The target was an (S)-ureidoglycine aminohydrolase cupin domain-containing protein.

Target sequence: MVKATVMSDATTADPGKHILKSTSTTPGQTEVSQGLWGGNGLRTGIWEVTPGTFTSTRDGYNEICQILSGTATITESNGNSFDIGPGSLFVTPAGWEGTWTIHTTLRKMWVVQDISGAVD

Starting antibody Fv, numbered sequentially along each chain: VH: QVQLVQSGAEVKKPGASVKVSCKASGYNFTKSYMNWVRQATGQGLEWMGWMSPNPGFKGYAQKFQGRVTMTRNTSISTAYMELSSLRSEDTAVYYCARRRRITSPSKRARLGVWGQGTTVTVSS VL: QSVLTQPPSVSAAPGQKVTISCSGSSSDVEFFRYYWYQQLPGTAPKLLIYSNSYRPSGIPDRFSGSKSGTSATLGITGLQTGDEADYYCGTYEGFENEIAVFGGGTKLTVL

Predicted structure:
């Protein structure tokens, strides 16, 4: 039976236990991701990270996300930068590279779309 | 043809450092990522981290944070992995592996090409 | 961190077929693509299967892969003595983590 999957309050839901962030350049920065749903190359959930800086890539997938809480500065590999905070909605397409500098503990909802099933 | 050629075997004392090189050819070095993976004798594969040669973005496995440094020289298409404060349990074969950057549909795998491996022996 | 579990060994006679399983321990690995590597004694790993079921050029079609949920399977038919090797599954966590996760490996013995 096909049914809806719901997270009643993504901003306050328990995202699980934090782990150290492998791409961080800030000692002690932690993150957690909790998937809600996925299938056919599409997946969604929430993610949370503590203050610090890390590098980020989108290798073979697009990401649409909206910031639920916290603030950060994004610096793209071309040197362009912009600030994000609660309500910010943005897309990082496949091949995107950048650095996130997290100022206050940040949570986002995310939707990830794999580049088609012919990723080969 | 894509090829990764690693530096030769090393024998080290506990507490020393080792720097393994990985020279790439047959592809645009700055448009792929380089991963480092090690394998102790009789054990499985253990991911150590990755680096983008341009602009030098990187991520290290937590186990190696503070001891590993990944660098590159883009003019000679060469990546480096340096591991410090060596212990006997760091004795392993160290591999570089190209992670293909995927920006559109592609028939090519992410970790499809590996270097031949570099044996590092740590003994007192 | 995700954990991928493989049987430590499998065996079969030449000409037979085997399957090697790879199971994820958490829900997030369900969302990623599975890879399979062959490692002959004394050599670097060689890619056999990527993105669950695709073969690189030069890999014979007697090697196959499939995925169901957090579990993946490598199939090898028409076993040859040269297939005796260690086989590793892996997945790539492309979301924010940018890491590779490997299973513990399966030793295939061809009797």

Every structure and outcome here was computed, and none was measured.

## Step 1: Aromatics and an arginine

We begin with VH W50H + VH R110S + VL Y50K + VL Y54E, which was predicted to be strongly deleterious. In the starting design, VH Trp50 lay against target Thr23 and Thr57, VH Arg110 hydrogen-bonded to the backbone of target Asp59, and VL Tyr50 rested on target Asp120. VL Tyr54 had no steady partner. The variant could not be placed reliably, so no single edit could be blamed. The starting design remained the current lead.

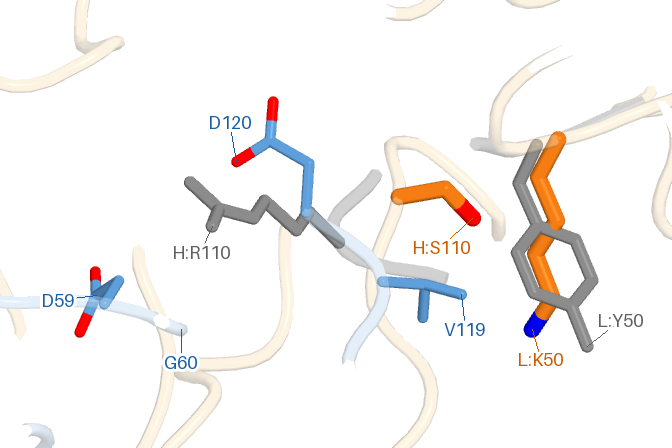
VH R110S and VL Y50K near target Asp59 and Asp120, with old side chains gray, new ones orange and target residues blue. Dashes in these pictures mark polar contacts in a single prediction; the description keeps to bonds found in a majority of the models.

## Step 2: A tyrosine and three charges

VH Y33T + VH R100N + VH R108M + VL E96T was also predicted to be strongly deleterious. The two arginines had only grazed the target. VH Tyr33, however, had hydrogen-bonded to target Glu97, and VL Glu96 had formed salt bridges with target Arg58 and Lys108. Threonine is short and uncharged, so it may have lost those interactions, although the variant's placement was uncertain.

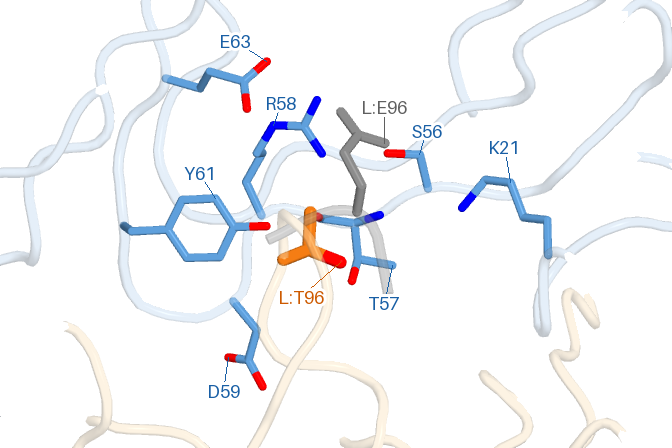
VL E96T laid onto the earlier design's pose, near target Ser56, Arg58 and Tyr61.

## Step 3: Four rings

For VH Y33V + VH P55E + VL F31L + VL Y92F, the prediction was again strongly deleterious, with no dependable pose. VH Pro55 and VL Tyr92 had made little contact, but VL Phe31 in CDR-L1 had nestled against target Gly35, Trp37, Gly38 and Arg43. Removing its flat ring along with that of VH Tyr33 plausibly cost packing on both chains.

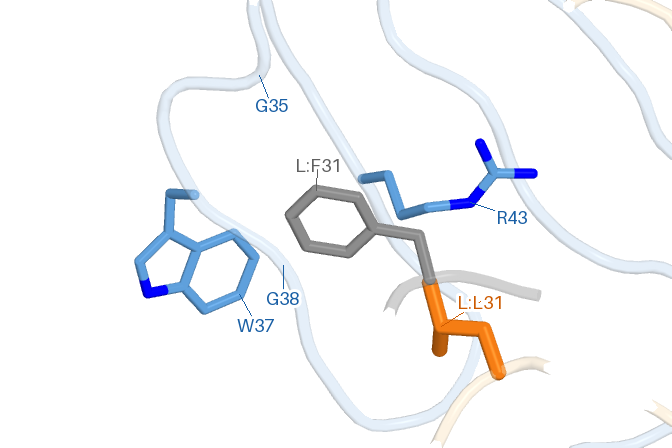
VL F31L beside target Gly35, Trp37, Gly38 and Arg43.

## Step 4: A shorter acid

VL E96D alone was predicted to be deleterious. Besides its salt bridges, this CDR-L3 glutamate had hydrogen-bonded to target Ser56. Aspartate kept the charge but was one methylene shorter, suggesting that reach mattered in the starting arrangement. Its own contacts could not be established.

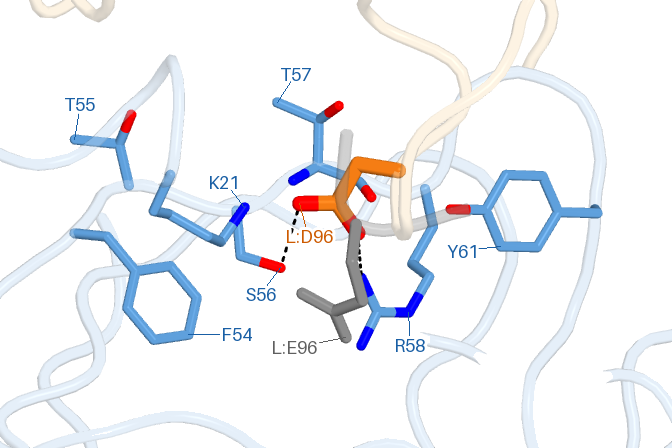
VL E96D near target Ser56, Arg58 and Tyr61.

## Step 5: Valine with aspartate

The pair VH Y33V + VL E96D was likewise predicted to be deleterious. The model did not settle on a position for the antibody, but a small, branched residue in CDR-H1 evidently did not make up for the shortened acid.

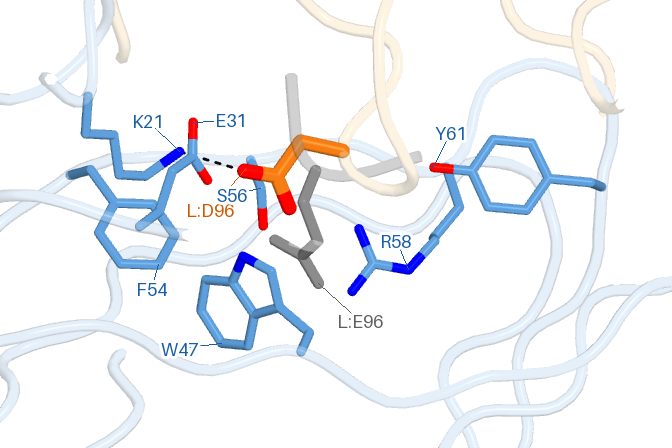
VL E96D among target Lys21, Trp47, Ser56 and Arg58.

## Step 6: A ring in CDR-H3

Next came VH S106Y, predicted to be deleterious. The serine had shared a backbone hydrogen bond with target Ala118. Tyrosine has the same backbone groups, so its bulk may have disturbed the loop, though there was no trustworthy pose to show it.

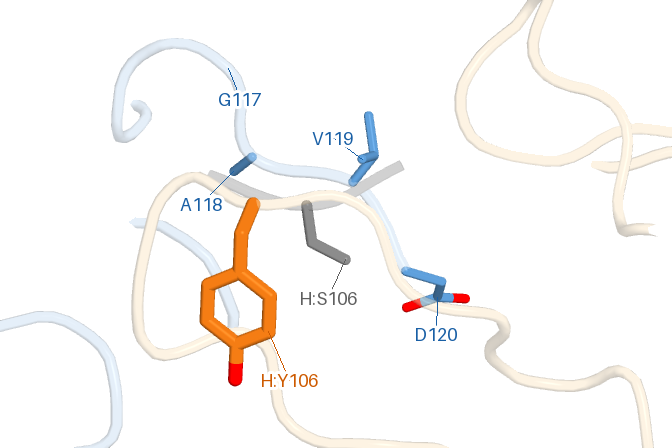
VH S106Y beside target Gly117, Ala118, Val119 and Asp120.

## Step 7: Leucine in CDR-H1

On its own, VH Y33L was predicted to be deleterious. The tyrosine had touched target Thr57, Asp59 and Glu97, hydrogen-bonding to the last. Leucine perhaps fitted that polar patch poorly in the starting arrangement, although its placement was unresolved. The starting design was still the current lead.

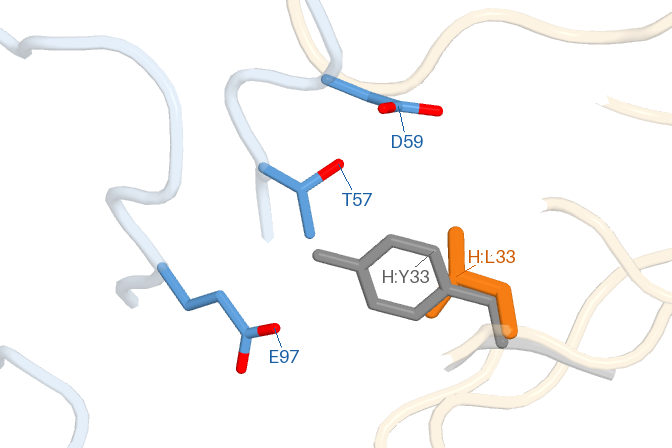
VH Y33L near target Thr57, Asp59 and Glu97.

## Step 8: Edits across three loops

VH F57Y + VH I102V + VH R108S + VL F95L was predicted to be beneficial and became the current lead. VH Tyr57 kept a ring against target Thr55, Glu97 and Gly98, exchanging Ser77 for Thr99. VH Val102 preserved the hydrogen bonds from its backbone to target Asp59 and Gly60, and VH Ser108 stayed peripheral.

VL Leu95 still met target Trp47 and Trp110 but gave up Lys108 and Tyr61, while VL Glu96 gained a hydrogen bond to the backbone of target Thr57. These contacts did not single out a cause.

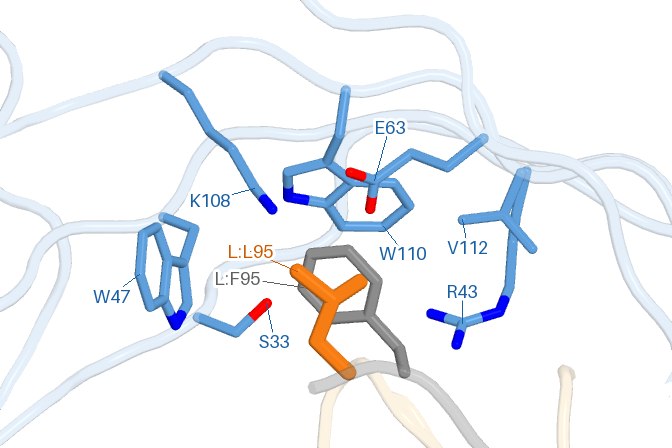
VL F95L near target Trp47, Lys108 and Trp110.

## Step 9: Both CDR3 loops

Against that lead, VH R110G + VL L95F + VL E96D was predicted to be strongly deleterious and was dropped. VH Arg110 had by then been forming a salt bridge with target Asp120, and VL Glu96 another with target Arg58. Glycine could not keep the first and may have loosened CDR-H3, but the complex was too uncertain to separate the three effects.

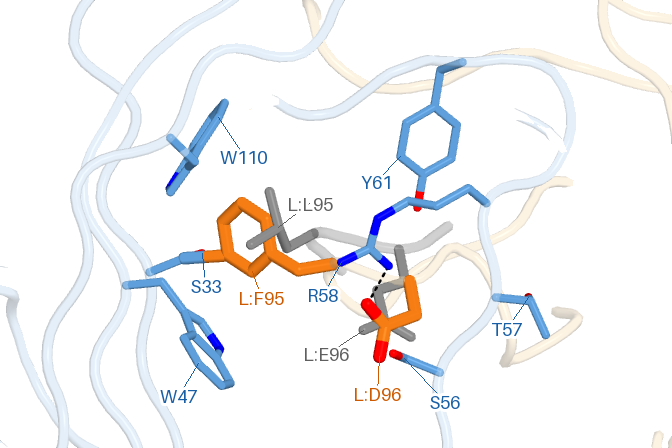
VL L95F + VL E96D near target Trp47, Arg58 and Trp110.

## Step 10: CDR-H2 and CDR-L1

VH N54K + VH P55S + VL F32L earned a beneficial prediction, and all three edits were carried forward. Where proline had lacked a steady partner, VH Ser55 hydrogen-bonded to target Glu97. VH Lys54 only brushed that glutamate, as asparagine had, but brought a complementary charge. VL position 32 made no lasting contact either way. A hydroxyl and a positive charge beside an acid offered a plausible explanation, though neither was tested alone.

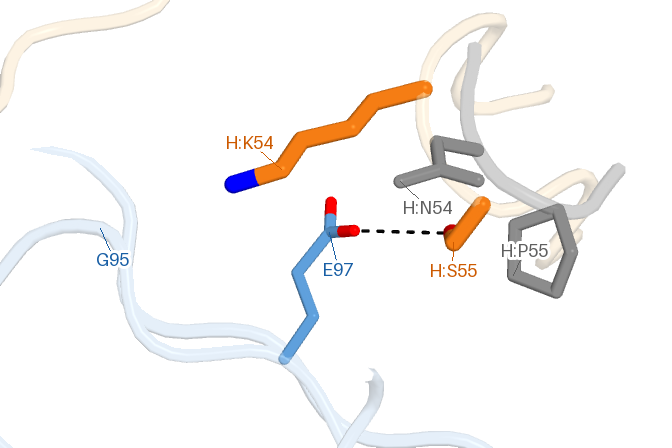
VH N54K + VH P55S beside target Gly95 and Glu97.

## Step 11: Proline with aspartate

VH Y33P + VL E96D was predicted to be beneficial, giving a new current lead in a shifted pose. VH Pro33 lay against target Asp59, the only contact the tyrosine had still been making. VL Asp96 lost the hydrogen bonds to target Ser56 and Thr57, but touched Trp47 and formed salt bridges with Arg58 and Lys108, despite the like charge of nearby Glu63. VH Trp50 left target Thr23 and picked up Thr55 and Ser56.

Remember that VL E96D alone had been deleterious in the starting design. Its effect apparently depended on the accompanying residues and the pose.

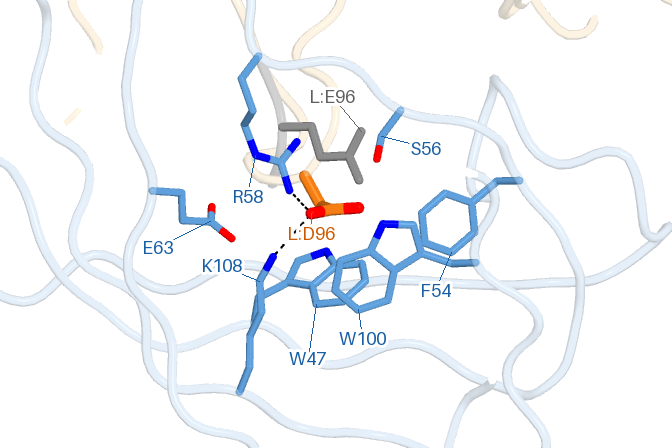
VL E96D near target Trp47, Arg58, Glu63 and Lys108, with the old binder laid onto the new pose.

## Step 12: Alanine and proline

The prediction for VH K58A + VL N97P was neutral, and the current lead stood. VH position 58 only skimmed target Thr55 with either side chain. VL position 97 traded target Ser56 for Tyr61. Nearby, VL Glu98 gained a salt bridge with target Arg58 while VL Glu93 approached target Glu31, so attraction and repulsion may have balanced.

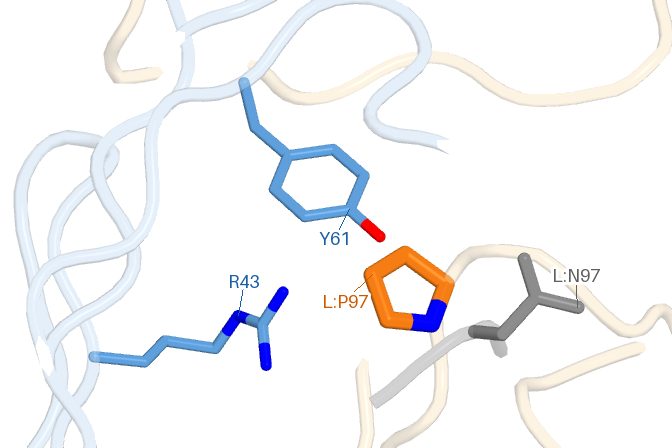
VL N97P near target Arg43 and Tyr61, with the old binder laid onto the new pose.

## Step 13: A ring in CDR-L3

The single edit VL G94F was predicted to be beneficial and joined the current lead. Glycine had made no steady contact, whereas phenylalanine reached target Ile19, probably helping by covering a hydrophobic side chain. Contacts also changed farther away: VH Ser32 gained a hydrogen bond to target Asp59, and VL Leu95 left target Ser33.

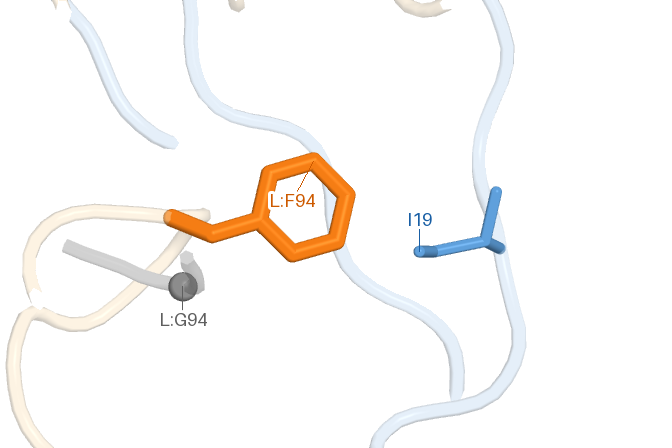
VL G94F beside target Ile19, with the old binder laid onto the new pose.

## Step 14: Two opposite charges

VH R99Y + VL E98Q was predicted to be deleterious and was not kept. VH Arg99 had formed a salt bridge with target Asp59, and VL Glu98 another with the adjacent Arg58. The tyrosine still touched target Asp59 and the glutamine touched Thr57, but both bridges were gone. This stretch of the target seemed to prefer charged partners.

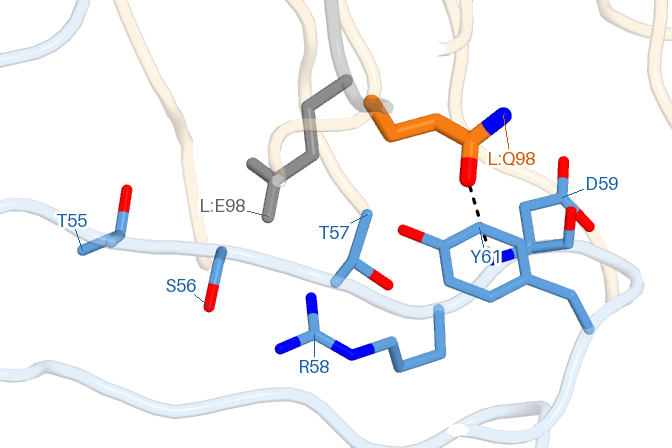
VL E98Q near target Ser56, Thr57 and Arg58.

## Step 15: Histidine in CDR-H2

VH W50H, this time alone, was predicted to be strongly deleterious. Tryptophan had spanned target Thr55, Ser56 and Thr57, while histidine reached only Thr57. VH Ser32 and Lys54 also lost hydrogen bonds, and new ones from VH Tyr57 did not compensate. The broad indole appeared to seat the antibody against this strand, and it was retained.

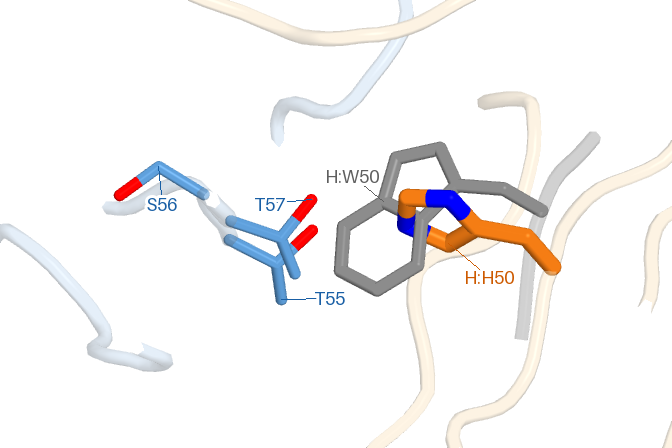
VH W50H against target Thr55, Ser56 and Thr57.

## Step 16: Arginine in CDR-H3

VH S108R, a return to the starting residue, was predicted to be deleterious, so serine stayed. Serine had scarcely reached target Asp114, whereas arginine formed a salt bridge with it and touched Gly60 and Tyr61. But it also approached the positive target Arg43, which lost its salt bridge to VL Glu93. That disruption may have outweighed the new contacts.

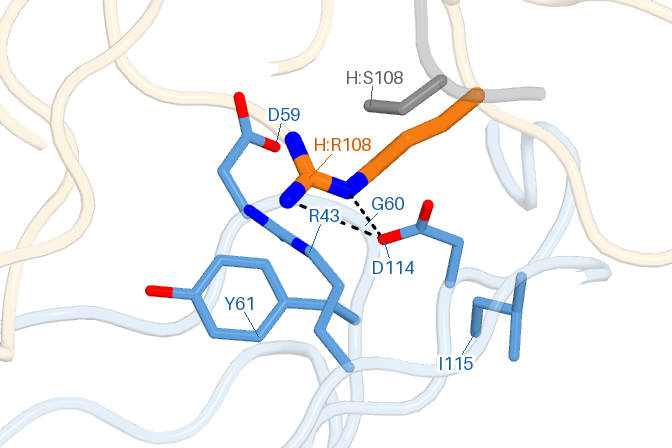
VH S108R among target Arg43, Gly60, Tyr61 and Asp114.

## What the predictions favored

The best design came from step 13 and was predicted to be far better than the start. It carried VH Y33P + N54K + P55S + F57Y + I102V + R108S and VL F32L + G94F + F95L + E96D.

Final sequence: VH: QVQLVQSGAEVKKPGASVKVSCKASGYNFTKSPMNWVRQATGQGLEWMGWMSPKSGYKGYAQKFQGRVTMTRNTSISTAYMELSSLRSEDTAVYYCARRRRVTSPSKSARLGVWGQGTTVTVSS VL: QSVLTQPPSVSAAPGQKVTISCSGSSSDVEFLRYYWYQQLPGTAPKLLIYSNSYRPSGIPDRFSGSKSGTSATLGITGLQTGDEADYYCGTYEFLDNEIAVFGGGTKLTVL

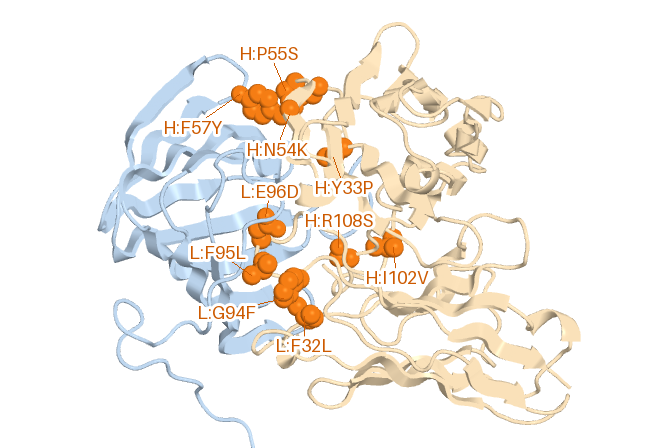
The whole final complex, with the target pale blue, the binder pale orange and side chains that differ from the start as orange spheres.

The predictions favored a broad aromatic at VH 50, across target Thr55 to Thr57, and a hydrophobic ring at VL 94, against target Ile19. Single edits supported both. With less direct support, they favored rings at VH 57, near target Thr55, and VL 31, against target Trp37.

Around that packing, the favored design matched charges: VH Arg99 with target Asp59, VL Glu98 with target Arg58, and VL Glu93 with target Arg43. VL Asp96 ended up paired with target Lys21, and the small hydroxyls of VH Ser52 and Ser55 served target Glu97.

In this arrangement, the predictions argued against shrinking VH Trp50, neutralizing VH Arg99 and VL Glu98 together, or placing arginine at VH 108, beside target Arg43.